The target was the small ribosomal subunit protein bS20 from a bacterium of division WOR-3. The site on it was mostly helical, with some adjoining loops, and mixed nonpolar side chains with polar ones, including many arginines.

Target sequence: MLAKKSISSLKRERQNKRRRVRNRSRRAALKTALKRFQTVKSKAEAEKLLDDVQSTIDRSARHNIIHRNTARRLKSRIAREVAQLH

The starting design was a helical minibinder of 94 residues: DIYDLLERGRQGDRMAFKQFVMAVIQLALEEDDKEEPDEDIVDELDELIDAGAEAAKALAASGSLSEEAREFFREMLEVLEQLRDFQRRLAARQ

Each step made one or two mutations in the running best, meaning the top design up to that point. All the structures and binding effects here, however plausible, were computed and not measured.

## Step 1: Asp1→Tyr and Ala23→Lys

Versus the starting design, the variant with Asp1→Tyr and Ala23→Lys was predicted to be a far weaker binder. Asp1, at the binder's tip, had grazed target Leu34, while Ala23 in helix 2 had lightly touched target Ala33 and Phe37. The variant had no reliable pose. A long, charged lysine may have suited those nonpolar neighbours poorly, but the two mutations were not tested separately. Both were dropped.

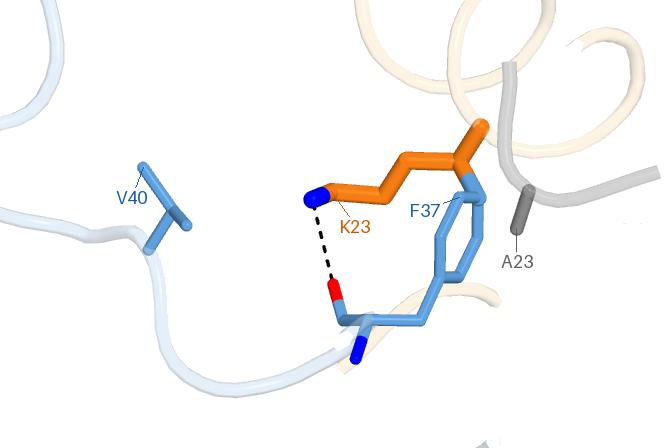
Ala23→Lys, with the old side chain in gray, the new one in orange, and target Phe37 and Val40 in blue. The close-ups each come from a single predicted structure, whose polar contacts are dashed; some don't hold up in repeat predictions, and the text doesn't count them.

## Step 2: Val79→Asn

Val79→Asn came out far worse than the running best in predicted binding and was discarded. The valine, in binder helix 4, had only brushed target Ile66 and Thr70, yet with asparagine the binder could not be placed with confidence. Perhaps the polar amide had to shed water there without finding hydrogen bonds in return.

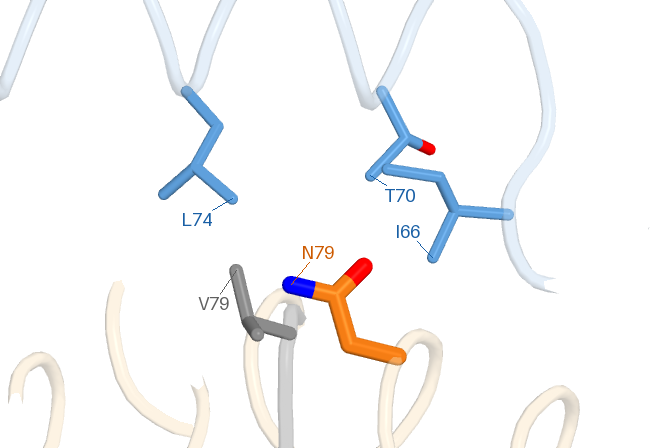
Val79→Asn beside target Ile66, Thr70 and Leu74.

## Step 3: Leu29→Arg

Introducing Leu29→Arg sharply lowered predicted binding, so the leucine stayed. From binder helix 2, it had nestled among target Thr56, Arg59, Ser60, His63 and Ile65. No dependable complex emerged with arginine, which may have been too long for this pocket and would have brought positive charge close to target Arg59.

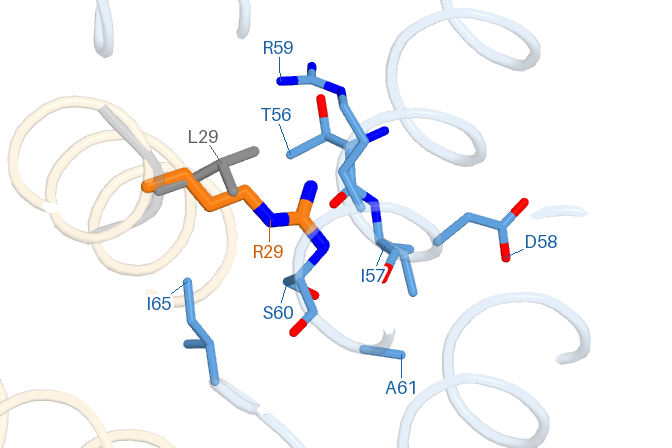
Leu29→Arg laid onto the earlier design's pose, with target Thr56, Arg59, Ser60, Ile65 and their neighbours.

## Step 4: Gln19→Val and Leu83→Phe

With Gln19→Val and Leu83→Phe included, the binder was expected to fall far short of the running best. Gln19 in helix 2 had made glancing contact with target Phe37, as had Leu83 in helix 4 with target Ile65. The variant's pose was too uncertain to show which mutation did the damage, and neither was kept.

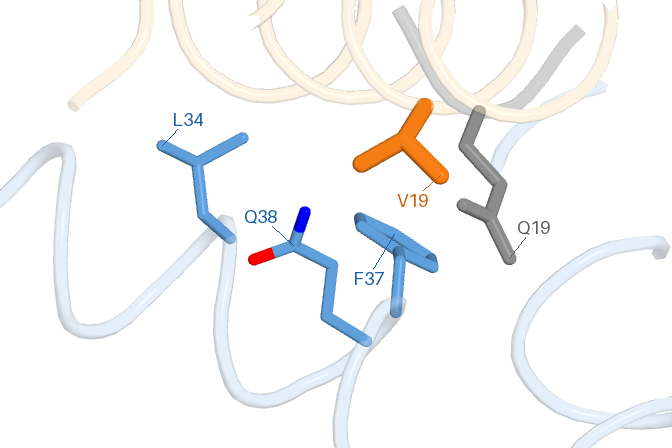
Gln19→Val near target Leu34, Phe37 and Gln38.

## Step 5: Leu29→Phe

Compared with the running best, the Leu29→Phe variant was modelled as much the weaker binder and was set aside. Leucine's fit between target Thr56, His63 and Ile65 gave way to an unreliable pose. Phenylalanine is also nonpolar, which suggests that the pocket cared about shape: a broad, rigid ring cannot fill space as a branched leucine does.

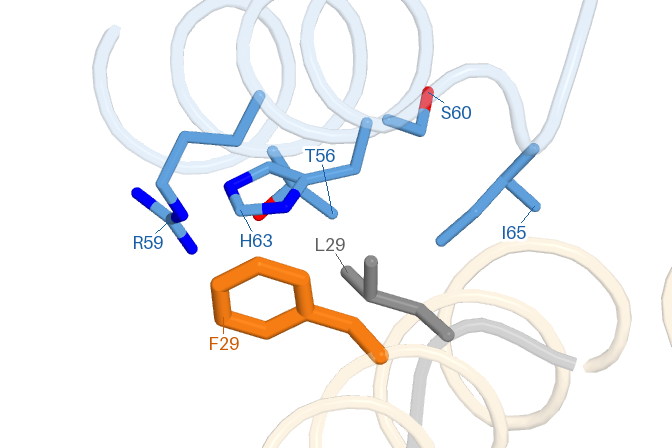
Leu29→Phe among target Thr56, Arg59, Ser60, His63 and Ile65.

## Step 6: Leu29→Glu

For Leu29→Glu, the prediction was far worse than for the running best, and the mutation was rejected. In principle glutamate could have paired with target Arg59, one of the residues around the leucine, but no trustworthy pose appeared. Burying a carboxylate beside target Ile65 probably cost more than a salt bridge could repay.

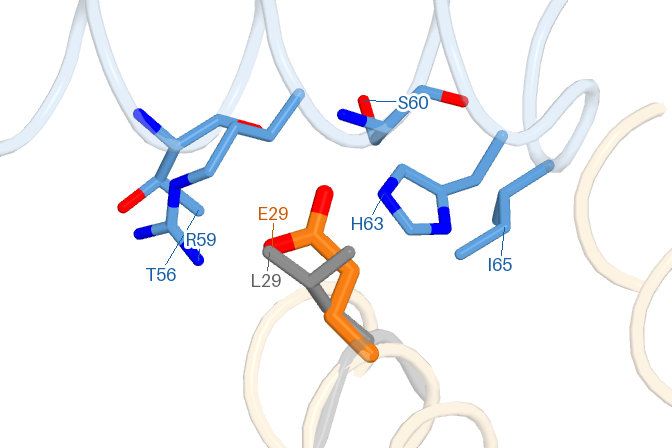
Leu29→Glu overlaid on the earlier design's pose, with target Thr56, Arg59, Ser60, His63 and Ile65.

## Step 7: Gln82→Tyr

Introducing Gln82→Tyr greatly reduced computed binding, so it was not retained. Gln82, in binder helix 4, had rested against target Ile66, His67 and Thr70, hydrogen bonding to Thr70 and to the backbone of His67. With tyrosine the binder's placement became uncertain. The bulky ring likely could not reproduce the bonding geometry of glutamine's slim amide.

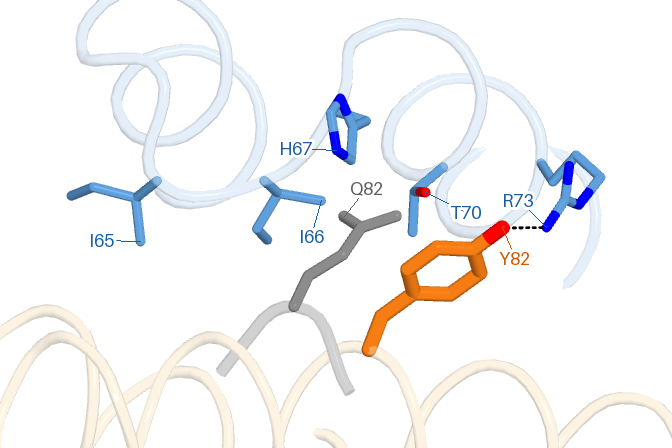
Gln82→Tyr with target Ile65, Ile66, His67, Thr70 and Arg73.

## Step 8: Leu29→Met

As long as it carried Leu29→Met, the binder was predicted to trail the running best by a wide margin. Methionine is usually a gentle substitute, yet the packing against the target from Thr56 to Ile65 was replaced by no convincing arrangement. An unbranched, flexible chain may have filled the pocket less snugly. Leucine remained.

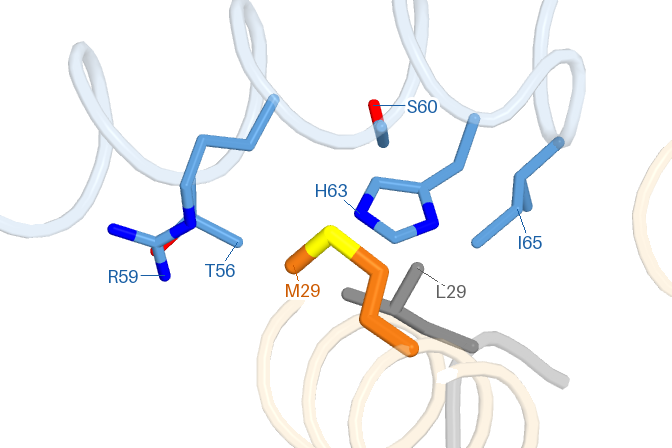
Leu29→Met amid target Thr56, Arg59, Ser60, His63 and Ile65.

## Step 9: Ala28→Glu and Glu75→Asp

Against the running best, the variant with Ala28→Glu and Glu75→Asp was computed to bind far more weakly and was dropped. Binder Ala28 in helix 2 had leaned on target Ile65, and Glu75 in helix 4 had formed a salt bridge with target Arg77. The variant found no credible pose. A charge against isoleucine, a shorter reach toward arginine, or both could have been responsible.

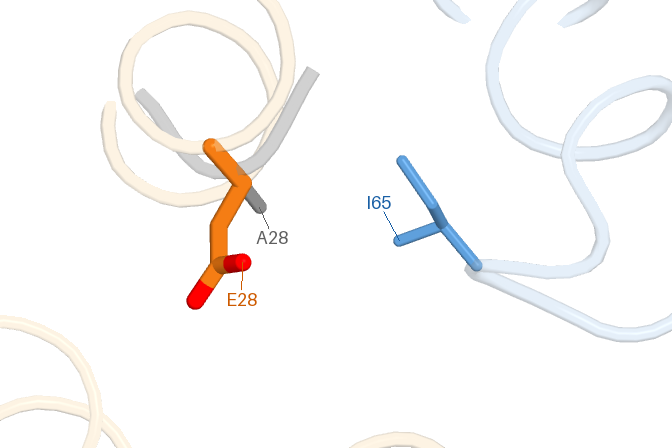
Ala28→Glu laid onto the earlier design's pose, next to target Ile65.

## Step 10: Ile2→Ala

Ile2→Ala came out ahead in predicted binding, and this variant became the running best. In binder helix 1, isoleucine had lain against target Leu30 and Leu34, whereas alanine kept only Leu34.

Elsewhere, binder Lys18, Met22 and Ala23 gained packing with target Ile78, Thr56 and Leu34, respectively, and binder Asp38 lost its hydrogen bond to target Ser25. The contacts at position 2 did not explain the gain, which may have come from helix 2 settling differently in this particular design.

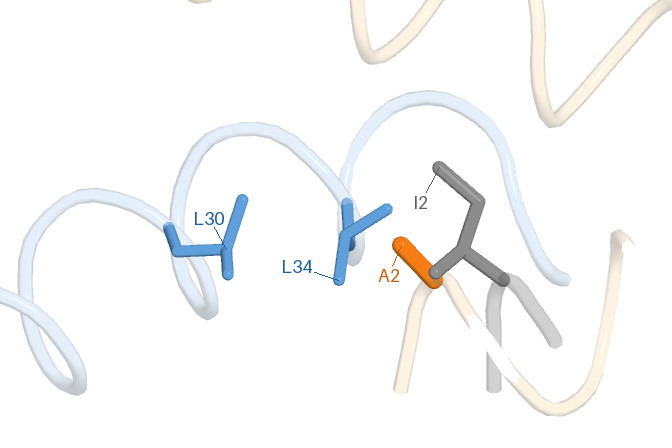
Ile2→Ala beside target Leu30 and Leu34.

## Step 11: Leu29→Gln

Introducing Leu29→Gln cut predicted binding severely, and the mutation was abandoned. Leucine had still occupied its pocket between target Thr56 and Ile65, while the glutamine variant could not be reliably positioned. Glutamine is of broadly similar size, so the loss of leucine's nonpolar, branched end was a likely cause.

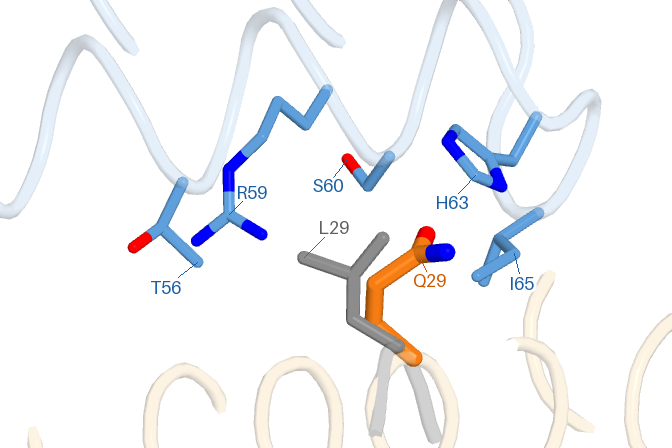
Leu29→Gln superimposed on the earlier design's pose, with target Thr56, Arg59, Ser60, His63 and Ile65.

## Step 12: Asp32→Leu

With Asp32→Leu in place, the binder was expected to underperform the running best badly. The aspartate, in helix 2, had hydrogen bonded to target His63. Leucine instead pressed against target His63 and Ile65, and binder Leu29 lost its own contact with His63. The new packing apparently did not make up for a lost polar bond and a disturbed neighbour, so aspartate stayed.

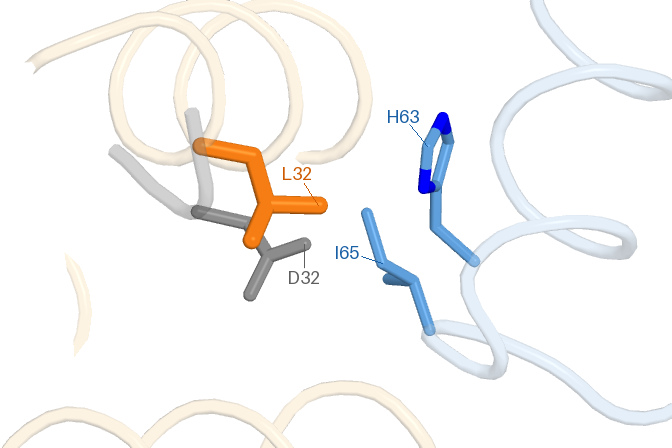
Asp32→Leu with target His63 and Ile65.

## Step 13: Asp1→Glu and Lys18→Leu

Versus the running best, the variant with Asp1→Glu and Lys18→Leu was predicted to be the stronger binder, and both mutations were carried forward. Binder position 1 only skimmed target Leu34, before and after. In helix 2, Lys18 had contacted target Ile78 and formed a salt bridge with target Glu81; leucine packed against both.

Binder Arg14 now lay against Glu81 and took over the salt bridge, though it also came near the like charge of target Arg77. Nonpolar packing with the ion pair preserved is a plausible explanation, but neither mutation was tested alone.

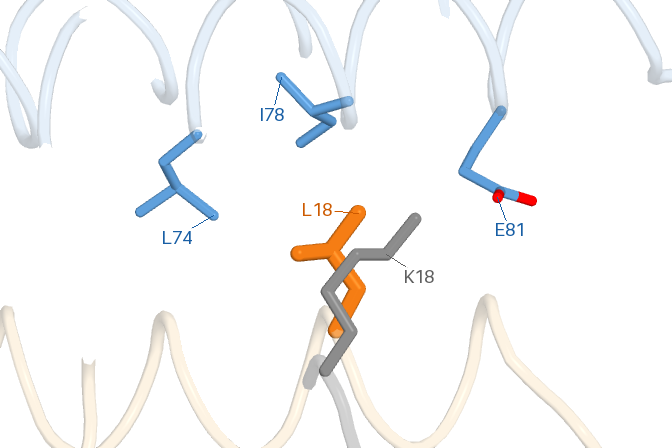
Lys18→Leu near target Leu74, Ile78 and Glu81.

## Step 14: Ala2→Ile

The reversal Ala2→Ile was about equivalent to the running best in predicted binding, so alanine remained. By now the alanine only grazed target Leu30 and Leu34, and isoleucine grazed just Leu34. Binder Glu68 gained a hydrogen bond to target Gln84, while binder Met15 lost its packing with target Val82. Alanine's earlier advantage seemed to depend on the rest of the design.

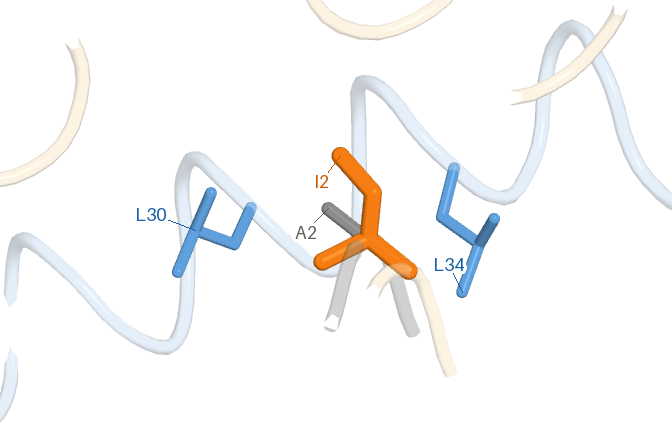
Ala2→Ile alongside target Leu30 and Leu34.

## Step 15: Phe72→Lys

Introducing Phe72→Lys lowered modelled binding by a large amount, and it was rejected. The ring, in binder helix 4, had lain against target Arg77 and Glu81. Lysine made no lasting contact with the target, and the binder adopted a different pose. Charged side chains have nonpolar stems that a ring can cover; lysine probably gave up that packing and may have been repelled by Arg77.

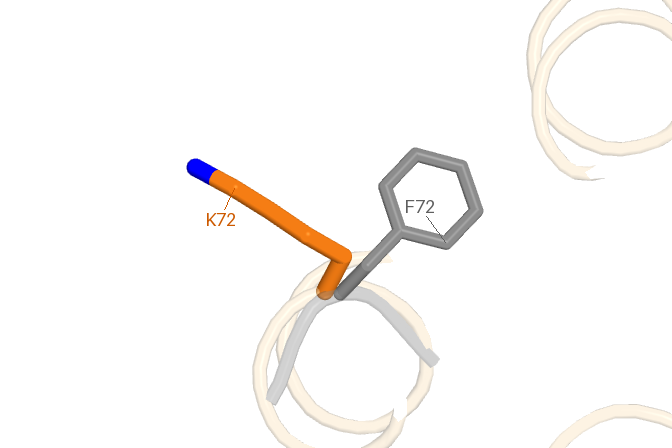
Phe72→Lys, with the old binder laid onto the new pose and no target residue close enough to draw.

## Step 16: Arg8→Lys

With Arg8→Lys included, the binder was predicted to track the running best closely, and the mutation was not adopted. Neither side chain at this helix 1 position held a consistent contact with the target, and the charge was unchanged. Binder Met15 and Leu18 lost packing with target Val82 and Glu81, respectively, at no evident cost.

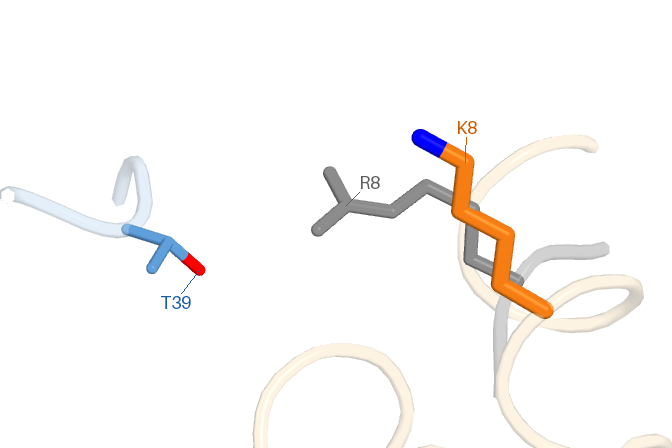
Arg8→Lys with target Thr39.

## Step 17: Ala2→Ile and Arg8→Lys

Next to the running best, the variant combining Ala2→Ile and Arg8→Lys was modelled as about an equally good binder. Isoleucine settled against target Leu30, which alanine had only brushed, and binder position 8 still had no stable partner. The mutations were as neutral together as apart, and neither was kept.

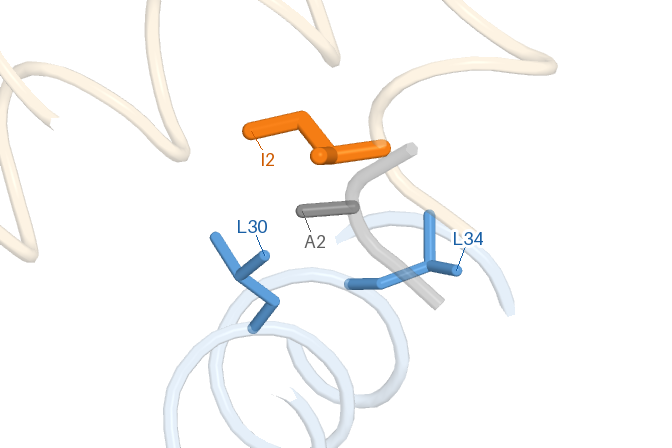
Ala2→Ile near target Leu30 and Leu34.

## Step 18: Met76→Ile

Met76→Ile came out roughly level with the running best in computed binding, so methionine stayed. From binder helix 4 it had sat against target Leu74, which isoleucine scarcely reached. Binder Ala2 gained packing with target Leu34, and binder Arg14 lost packing with target Glu81. Close contact from position 76 appeared dispensable, at least with another nonpolar residue there.

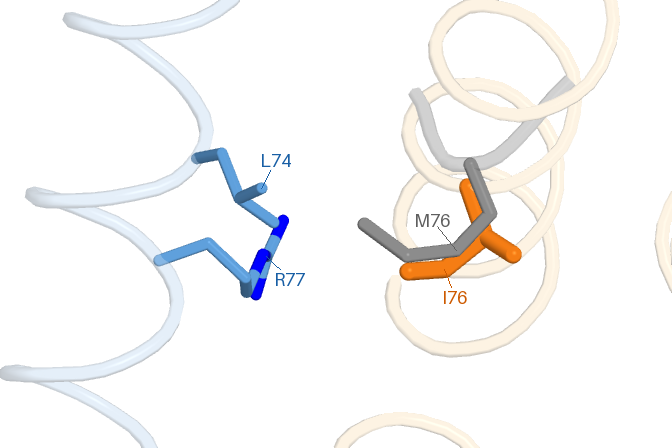
Met76→Ile beside target Leu74 and Arg77.

## Step 19: Glu44→Gly

Introducing Glu44→Gly raised predicted binding, and the mutation was kept. The glutamate, in binder helix 3, had packed and formed a salt bridge with target Arg26, whereas glycine made only faint contact with target Arg27 and Leu30.

Binder Ala2 gained packing with target Leu34, and binder Arg8 now touched and hydrogen bonded to target Thr39. Binder Met22 and Gln26 lost packing with target Phe37 and Ala33, respectively. Exposed salt bridges often contribute little, and removing this side chain may have let the binder seat itself better.

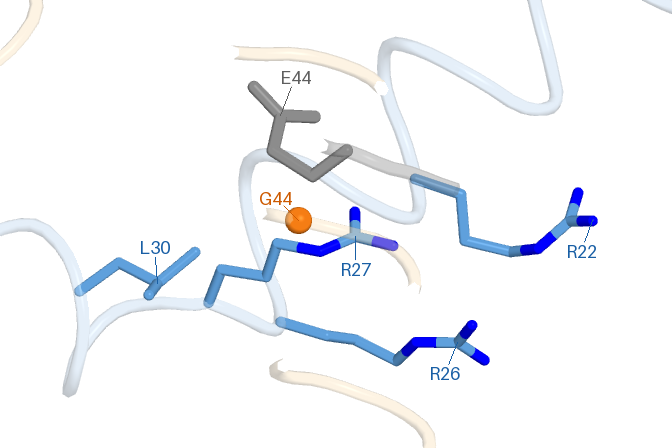
Glu44→Gly with target Arg22, Arg26, Arg27 and Leu30.

## The final design

The best design overall came from step 19 and carried Asp1→Glu, Ile2→Ala, Lys18→Leu and Glu44→Gly. It was predicted to bind far better than the start, with a confidently modelled interface.

Final sequence: EAYDLLERGRQGDRMAFLQFVMAVIQLALEEDDKEEPDEDIVDGLDELIDAGAEAAKALAASGSLSEEAREFFREMLEVLEQLRDFQRRLAARQ

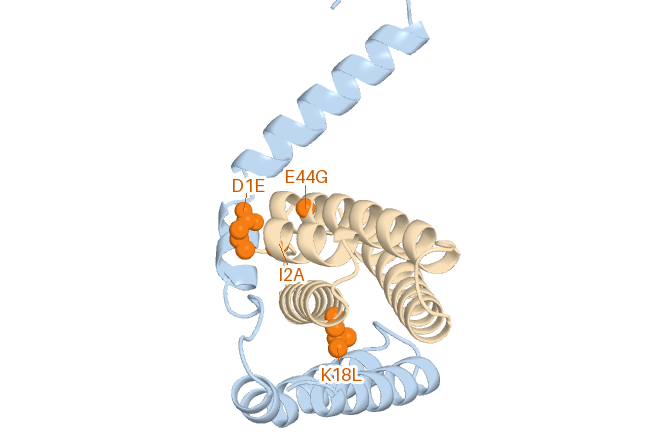
The whole final complex, with the target in pale blue, the binder in pale orange and the side chains that differ from the start as orange spheres.

## What this target wanted

Binder helices 2 and 4 carried most of the modelled interface. In helix 2, the predictions most clearly favored leucine at position 29, in the pocket of target Thr56, Arg59, Ser60, His63 and Ile65. Arginine, phenylalanine, glutamate, methionine and glutamine all fared far worse. Beside it, they preferred Asp32, hydrogen bonded to target His63, over leucine. Binder Met15, Leu18 and Met22 formed a nonpolar strip over target residues including Val53, Ile57, Ile78 and Val82, although none was mutated alone.

In helix 4, the predictions favored an aromatic Phe72 against target Arg77 and Glu81, a nonpolar Val79 against target Leu74, and the amide of Gln82 bonding to target His67 and Thr70. Binder Glu30, Asp33, Glu47, Glu75 and Glu78 paired with target arginines, but not every such pair was worth keeping: position 44 did better as glycine. Binder positions 2, 8 and 76 tolerated the modest swaps tried.

The predictions argued against putting charged or polar groups at the nonpolar contacts of positions 29, 72 and 79, and against trading the hydrogen bonds at 32 and 82 for bulk. They favored leaving those anchors intact and adjusting the residues around them.